# Remodelling an antibody Fv against a transport-associated domain protein

The surface covered by the binder is a mixed one. A helix supplies most of it, with aromatic, basic and acidic side chains close together, and a strand and several loops complete the edge. The target is the Transport-associated domain protein from Planctomycetales, and the binder is an antibody Fv, a heavy and a light variable domain.

Target sequence: MASSEAKDIPQQARTALSNSSIHALREVSVELTSEAIVLSGRVATFYHKQLAQEVVRTVLNDYPLVNSIHVEYADSH

Starting design, heavy and light chains: VH: EVKLQESGPSLVKPSQTLSLTCSVTGDTLHVDDLSWIRQFPGNRLEYMGFVDYNGDTNYNPSLKSRISITRDTSKNQYYLDLNSVTTEDTAVYYCANENLSYWGQGTTVTVSS VL: DIELTQSPATLSVTPGNSVSISCRASQSLDFEFGASLLFWYQQKSHESPRLLIKYGSTLESGIPSRFSGSGSGTDFTLSINSVETEDLAVYFCQQTRNVLKTFGGGTKLEIK

Modelled complex:
């Protein structure tokens, strides 16, 4: 059954993350604000932070996205 | 529509610090991380690094000892500092969003005595 | 680092003919759901790069349909069908498989 994009947007993002072969992404949280999908949570590396947003973008191309995931091993000097 | 605009000096002397500003205006929802890229004479593009939504940075290892990327969230401005420049740092400098879909117009910096 | 090797370095074409530009990666760029973490850009003289193709084959909004991307793994192709004079530019591939993004060396398209 097809759903409208507005009604199911956060669920599409959650489903893509849960279906990813990358287990670290299953701990990423998704919220929808009036303006954007917001990714949040904690991952070990920038690599995983980047992959989370790319996973979501493959299913929700061009939807506004904010990646607020925290990286535990950031190179922040 | 988001607009990115680089600004800073066009001429820098060797051994000095190159300092540039990227100002972001318009629909800023499309710019959560900010990248710096430079283009050398002869067209070669080099990704320099980024600052993420949380203020954390990641730099090209070839530049890590000389580069600093920072931001002022209250002004929607992002800054590039590159220390100890040489003539090999002569390039066009761009800022861009995380997935490189929005680029500034570029600012040409010449390193020369 | 992931190296991207573009060929040819320069390509001359008569308007109306078609061309292909190759990008070869030193490592697989395969990603989830059939996508590749490979992107194509156009840069006209005195302009910044313009995104053309996302994820190996997805056309960016506002880009003419004569542009297309194909390939997977390590081998990718940008195709321009029925080249127009406005397509005079340098074309770059770019990968985001690693945190350190890298670009191909560019392919200059000249119009005869």
């Amino acid at each position: 059954m097809a759903s409208s994009e507005a009604k199911d947007i956060p669920q599409q993002a959650r489903t893509a993350l849960s279906n990813s072969s990358i287990h670290a992404l299953r701990e990423v949280s998704v919220e929808l604000t009036s303006e954007a999908i917001v990714l949040s949570g904690r991952v070990a590396t920038f690599y995983h932070k980047q992959l989370a947003q790319e996973v979501v973008r493959t299913v929700l191309n061009d939807y506004p996205l904010v990646n607020s995931i925290h990286v535990e091993y950031a190179d922040s000097h | 529509e988001v607009k990115l605009q680089e600004s800073g000096p066009s001429l820098v002397k060797p051994s000095q610090t190159l300092s540039l500003t990227c100002s972001v205006t318009g629909d800023t929802l499309h710019v959560d991380d900010l990248s710096w890229i430079r283009q050398f004479p002869g067209n070669r593009l080099e990704y320099m690094g980024f600052v993420d939504y949380n203020g954390d940075t990641n730099y090209n290892p070839s530049l890590k000892s000389r580069i600093s990327i920072t931001r002022d969230t209250s002004k929607n401005q992002y800054y590039l500092d590159l220390n100890s420049v040489t003539t090999e740092d002569t390039a066009v400098y761009y800022c861009a969003n995380e997935n490189l879909s929005y680029w500034g117009q570029g600012t040409t910096v010449t390193v020369s005595s | 680092d992931i190296e991207l090797t573009q060929s040819p370095a320069t390509l001359s074409v008569t308007p109306g003919n078609s061309v292909s530009i190759s990008c070869r990666a030193s490592q697989s760029l395969d990603f989830e759901f059939g996508a590749s973490l490979l992107f194509w850009y156009q840069q006209k003289s005195h302009e910044s790069p313009r995104l053309l193709i996302k994820y190996g084959s997805t056309l960016e909004s506002g880009i003419p349909s004569r542009f297309s991307g194909s390939g997977s793994g390590t081998d990718f192709t940008l195709s321009i069908n029925s080249v127009e004079t406005e397509d005079l530019a340098v074309y770059f591939c770019q990968q985001t498989r690693n945190v350190l993004k890298t670009f191909g060396g560019g392919t200059k398209l000249e119009i005869k």

Residues are numbered sequentially along each chain, not by an antibody scheme. In the starting model the heavy chain reaches the target's F46 and K49 through CDR-H2, Q53 and R57 through CDR-H3, and the strand residues V66 and N67 through CDR-H2 and CDR-H1. The light chain covers the helix from Q50 to T58 and the nearby S20 and S21.

Both the structures and the rankings below are computed by a prediction model; no variant has been measured in an assay. Each variant is built on the best design so far and replaces it only if it ranks higher.

## Heavy chain H30Y

The first mutation is H to Y at position 30 of CDR-H1. The histidine rests against the target's P64, in a loop at the edge of the site. The predicted effect is neutral, and the starting design is kept. Tyrosine leans on the same proline, so one aromatic ring probably just stands in for another.

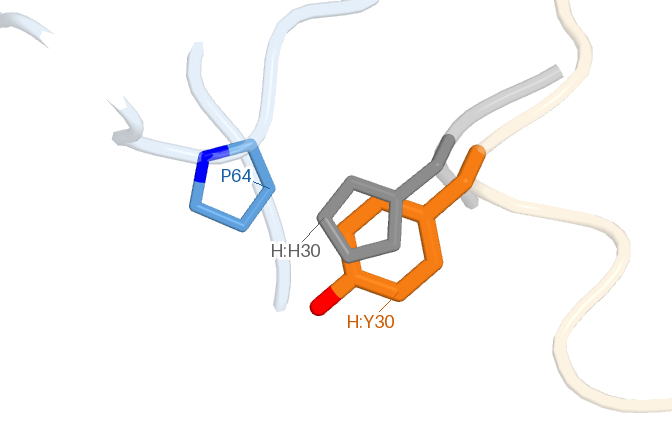
Close-up of heavy-chain H30Y beside the target's P64, with the old side chain gray, the new one orange and the target residue blue. Throughout, dashed lines are the polar contacts of just the one model drawn; the text counts only contacts that most of the models share.

## Heavy chain N58G

This variant carries N to G at position 58 in CDR-H2, where the asparagine lies against the target's F46. Predicted affinity is essentially unchanged, and the mutation is not carried forward. Glycine has no side chain to offer and makes no steady contact; D52 and Y59 of the heavy chain also lose contacts. F50 and D56 may keep F46 sufficiently covered.

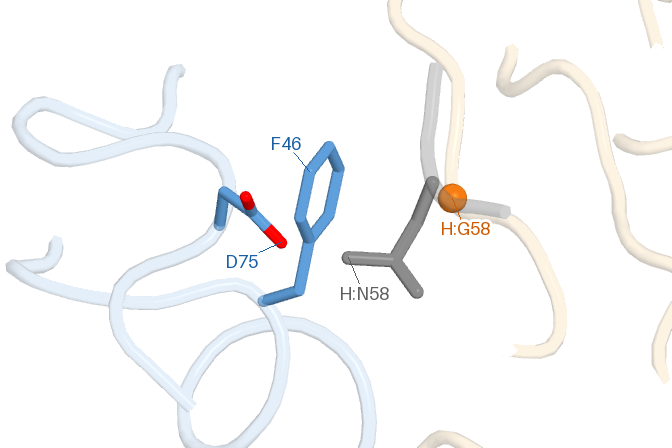
Close-up of heavy-chain N58G, with the target's F46 and D75.

## Light chain N98A

In CDR-L3, N becomes A at position 98. The asparagine has only a glancing contact with the target's Q50. The variant ranks level with the best design so far, which stays as it was. Alanine's backbone now hydrogen-bonds to Q50, an interaction that does not depend on the asparagine side chain, while several contacts elsewhere shift. The side chain itself seems to matter little here.

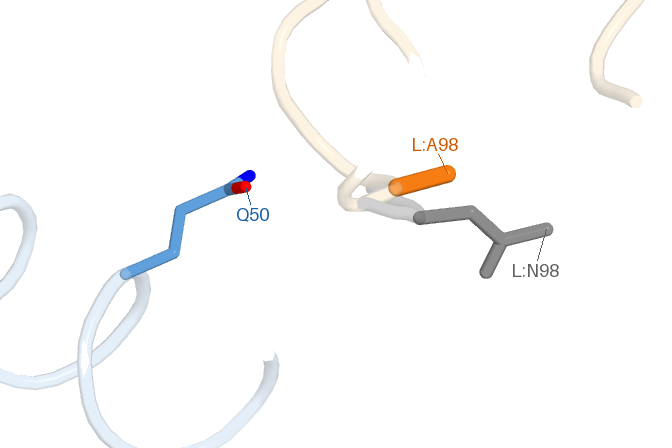
Close-up of light-chain N98A, with the target's Q50.

## Heavy chain D32N

Here D gives way to N at position 32 in CDR-H1. The aspartate side chain hydrogen-bonds to the backbone of the target's N67, on the strand. This is a better predicted binder, and it becomes the best design so far. The asparagine side chain bonds to the backbone of both L65 and N67 and also rests on V66. A likely reason is that the amide stays polar enough to bond with the strand without bringing a negative charge to it.

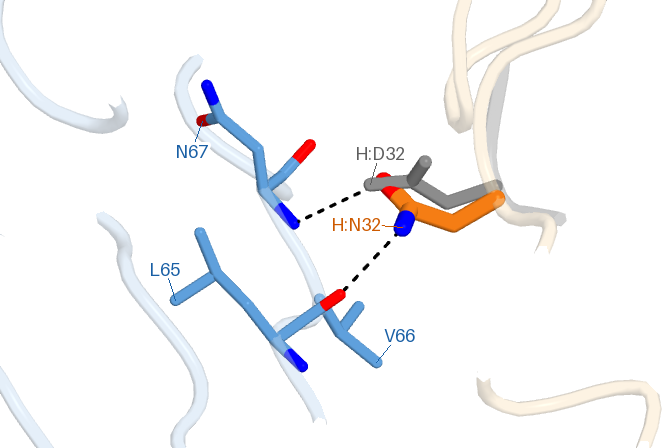
Close-up of heavy-chain D32N, with the target's L65, V66 and N67.

## Light chain T96S

T to S at position 96 trims a methyl group from CDR-L3. The threonine's backbone hydrogen-bonds to the target's Q50, and its side chain rests on E54. There is no predicted gain or loss, so the threonine stays. Serine keeps the backbone bond but gives up the contact with E54, which suggests that the methyl group adds little.

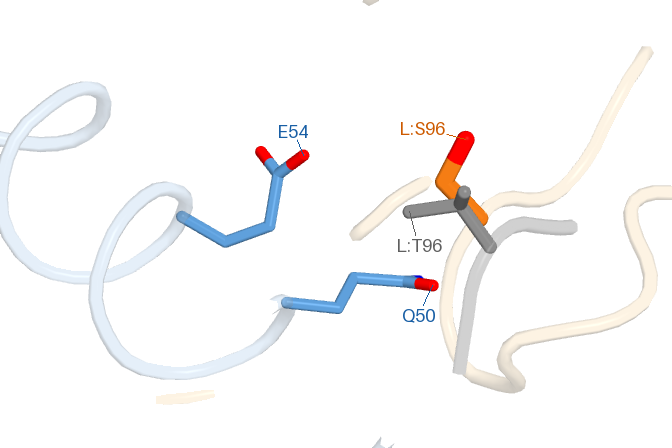
Close-up of light-chain T96S, with the target's Q50 and E54.

## Heavy chain F50L

At position 50 in CDR-H2, F is replaced by L. The phenylalanine is stacked near the target's own aromatic residue, F46. The variant ranks about the same, and the best design so far is retained. Leucine only grazes F46, and hydrogen bonds from heavy N32 and light E32 disappear. These losses would suggest a penalty, so the contacts do not explain the neutral result.

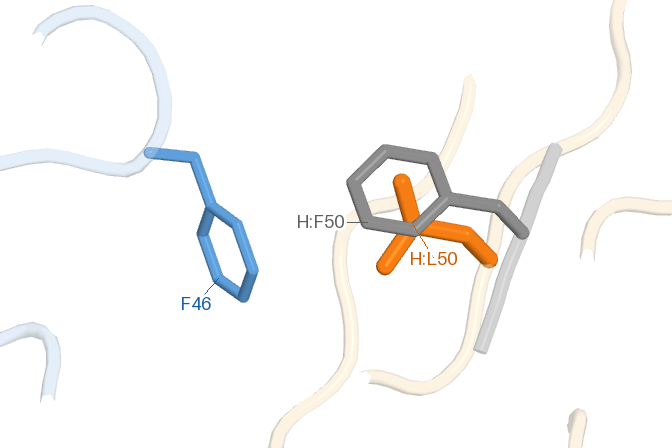
Close-up of heavy-chain F50L, with the target's F46.

## Heavy chain T57R

The next mutation is T to R at position 57, also in CDR-H2. In the current model the threonine makes only slight contact with the target's F46. Predicted affinity neither rises nor falls, and the mutation is dropped. The longer arginine reaches the target's H77, near the end of the chain, but it forms no salt bridge there, which may be why the extra reach brings no benefit.

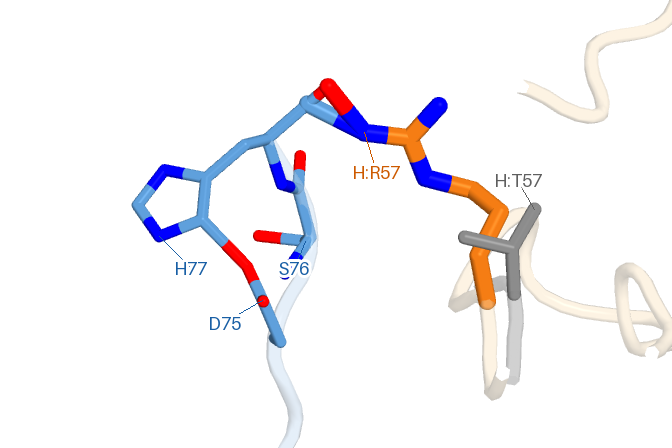
Close-up of heavy-chain T57R, with the target's D75, S76 and H77.

## Light chain F33L

In CDR-L1, F becomes L at position 33. The phenylalanine sits among small and greasy target residues: A16, V55 and V59. The predicted effect is neutral, and the phenylalanine remains. Leucine touches V55, T58 and V59 only lightly. It is still hydrophobic, which may be enough for this greasy patch despite its smaller size.

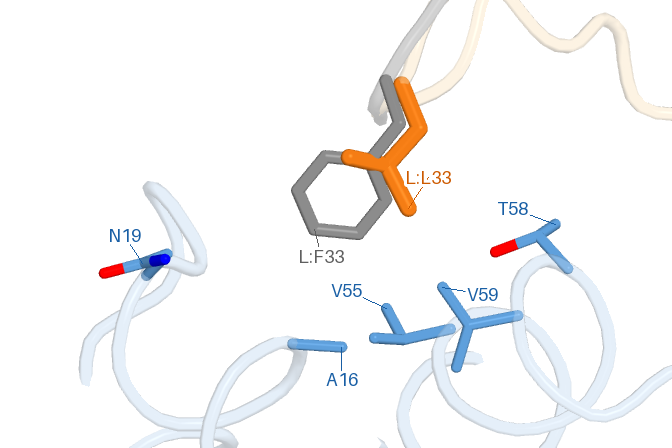
Close-up of light-chain F33L, with the target's A16, N19, V55, T58 and V59.

## Light chain N98Y

Position 98 of CDR-L3 is revisited, this time with N to Y. In the current model the asparagine's backbone hydrogen-bonds to the target's Q50. Again the variant ranks level, and the best design so far is unchanged. Tyrosine loses that bond and makes only light contact with Y47 and Q50. Since alanine was also neutral, the position appears tolerant of both small and large side chains.

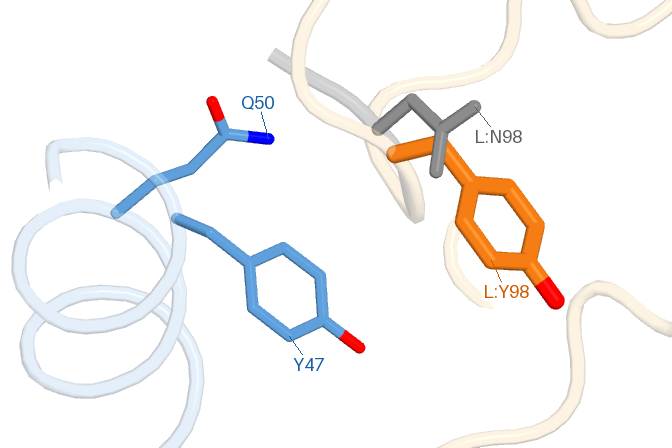
Close-up of light-chain N98Y, with the target's Y47 and Q50.

## Heavy chain E98D

This variant shortens an acid in CDR-H3, E to D at position 98. The glutamate forms a salt bridge with the target's R57. The mutation brings a predicted gain and is carried forward. Aspartate keeps the salt bridge and adds a hydrogen bond to Q53. The shorter side chain probably fits better between these two partners while retaining the charge that R57 calls for.

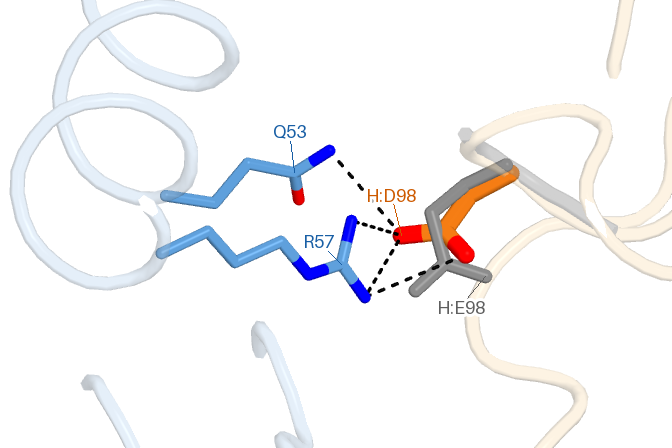
Close-up of heavy-chain E98D, with the target's Q53 and R57.

## Heavy chain H30Y, on the updated design

H to Y at position 30 returns, now alongside N32 and D98. In this model the histidine has no steady contact with the target. The ranking again stays about the same, and the histidine is kept. Tyrosine does settle against the target's P64, but this contact alone appears to be worth little.

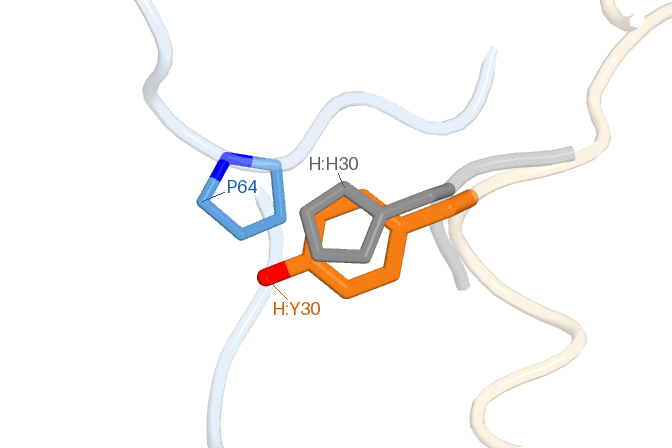
Close-up of heavy-chain H30Y on the updated design, with the target's P64.

## Light chain L37E

L to E at position 37 places an acid in CDR-L1, where the leucine lies against the target's E54. The result is a poorer predicted binder, and the leucine stays. Glutamate still touches E54, but now sets one negative charge beside another. That repulsion is the likeliest reason for the loss, although contacts from heavy D56 and light F33 are lost as well.

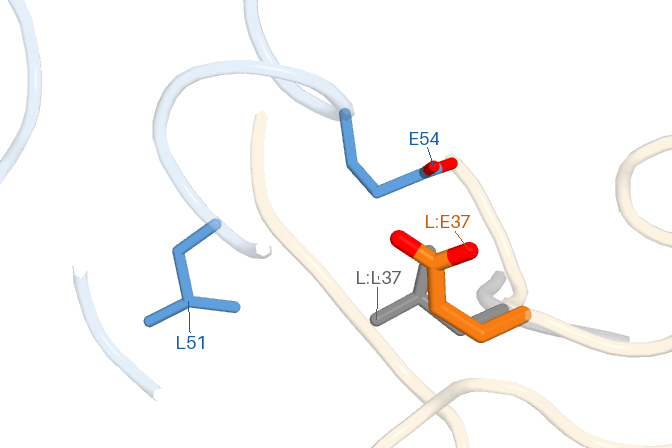
Close-up of light-chain L37E, with the target's L51 and E54.

## Heavy chain D98E with light chain K101M

Two mutations come together: D back to E at heavy position 98, and K to M at light position 101 in CDR-L3. The aspartate bonds to the target's Q53 and R57, while the lysine has slight contact with Q50. The pair ranks lower and is rejected. Glutamate keeps the salt bridge with R57 but loses the bond to Q53, and methionine's contact is as slight as lysine's. The loss fits the earlier gain from E to D, but the share due to K101M cannot be separated.

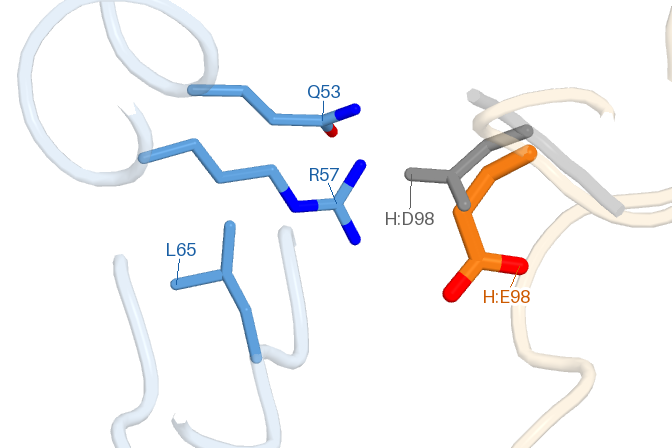
Close-up of heavy-chain D98E, with the target's Q53, R57 and L65.

## Heavy chain N99S

Beside that acid in CDR-H3, N is changed to S at position 99. The asparagine rests against the target's R57. The predicted effect is neutral, and the asparagine is retained. The smaller serine makes only light contact with R57. The salt bridge from D98 may already do most of the work of holding this arginine.

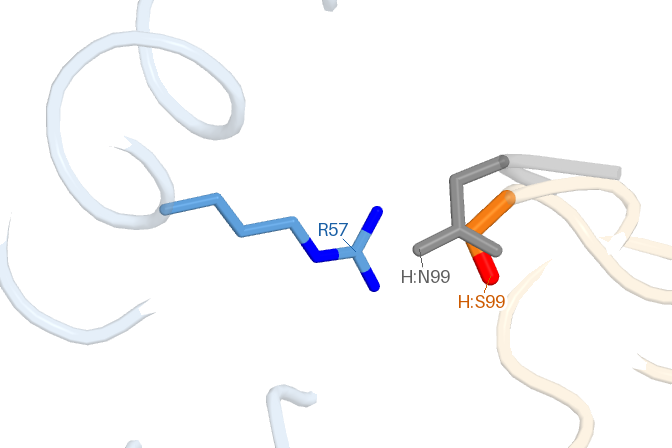
Close-up of heavy-chain N99S, with the target's R57.

## Heavy chain L29R

L to R at position 29 brings a positive charge to CDR-H1, where the leucine lies against the target's E35. Predicted affinity rises, and the arginine joins the best design so far. It contacts both E35 and P64, and heavy H30 now touches P64 too. Some contacts from heavy N32 and light F33 are lost. Attraction between the arginine and the acidic E35 is a plausible reason, though the model shows close contact rather than a defined salt bridge.

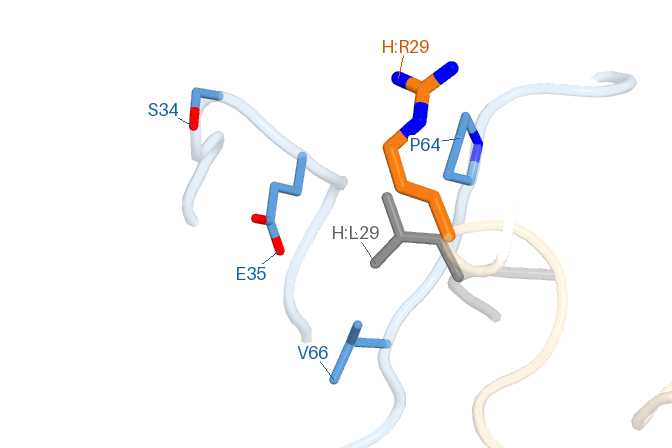
Close-up of heavy-chain L29R, with the target's S34, E35, P64 and V66.

## Heavy chain D33S

Still in CDR-H1, D is replaced by S at position 33. The aspartate makes only marginal contact with the target's Q53. The variant shows no predicted change, and the aspartate stays. Serine has no steady contact with the target, and light K54 loses a hydrogen bond to N61. With so little contact to begin with, a small effect is unsurprising.

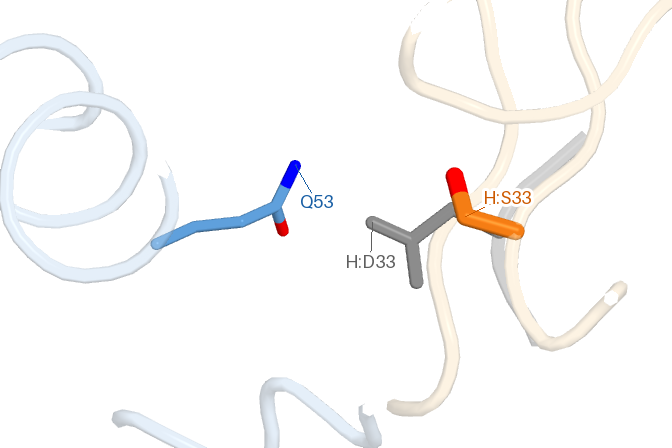
Close-up of heavy-chain D33S, with the target's Q53.

## Heavy chain H30Y with S101K

H to Y at position 30 in CDR-H1 is now paired with S to K at position 101 in CDR-H3. The histidine touches the target's P64; the serine has no steady contact. The pair ranks higher and is carried forward. Tyrosine spreads over D62, Y63 and P64, lysine forms a salt bridge with D62, and heavy Y102 hydrogen-bonds to the same acid. Light K54 gives up its own salt bridge with D62. The new opposite charge beside D62 is a likely contributor, but neither mutation was tested alone on this background.

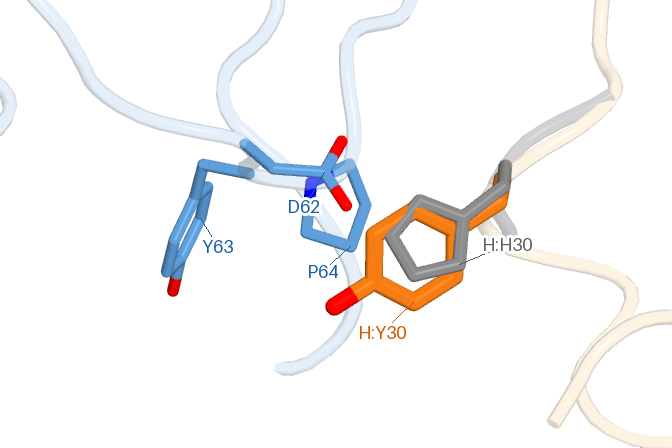
Close-up of heavy-chain H30Y from the paired variant, with the target's D62, Y63 and P64.

## The final design

The last variant is the best overall. It carries L29R, H30Y, D32N, E98D and S101K, all in the heavy chain, and ranks far higher than the starting design. Its interface is predicted with confidence.

Final design, heavy and light chains: VH: EVKLQESGPSLVKPSQTLSLTCSVTGDTRYVNDLSWIRQFPGNRLEYMGFVDYNGDTNYNPSLKSRISITRDTSKNQYYLDLNSVTTEDTAVYYCANDNLKYWGQGTTVTVSS VL: DIELTQSPATLSVTPGNSVSISCRASQSLDFEFGASLLFWYQQKSHESPRLLIKYGSTLESGIPSRFSGSGSGTDFTLSINSVETEDLAVYFCQQTRNVLKTFGGGTKLEIK

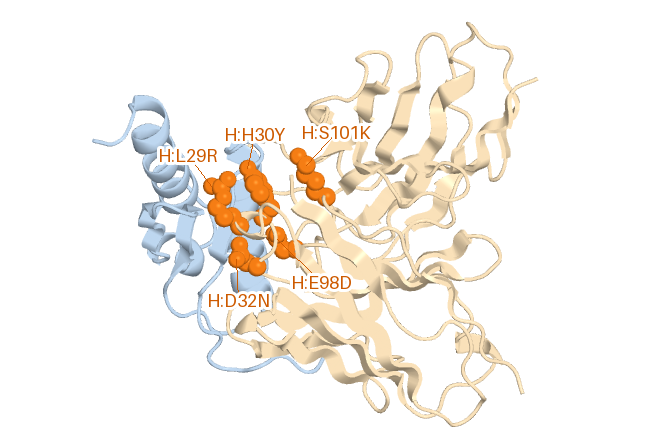
The whole final complex, with the target pale blue, the binder pale orange and the side chains that differ from the start shown as orange spheres.

## What this target wants from a binder

The predictions favor matching charge around the rim of the site. Heavy position 98 wants a short acid facing the target's R57 and Q53: aspartate outranks glutamate, though the reverse change was tested only together with K101M. Heavy position 29 favors arginine over leucine near E35. A lysine at heavy position 101 looks promising beside D62, but it was tested only with H30Y. That tyrosine was neutral by itself on two earlier designs, so its value here remains uncertain.

At heavy position 32, a neutral, polar asparagine is favored over aspartate for bonding to the backbone of the target's strand. At light position 37, a hydrophobic leucine suits the contact with E54, and an acid should be avoided.

Other positions are more forgiving. The changes tried at heavy 33, 50, 57, 58 and 99 and at light 33, 96 and 98 are all predicted to be neutral, even where contacts are lost. Light F31, E32, Y55 and V99 and heavy Y53 and N54 make prominent contacts in the final model but were never varied, so their importance is untested. The predictions therefore favor placing charges opposite their partners before adding bulk, and counting a new contact as useful only when the ranking also improves.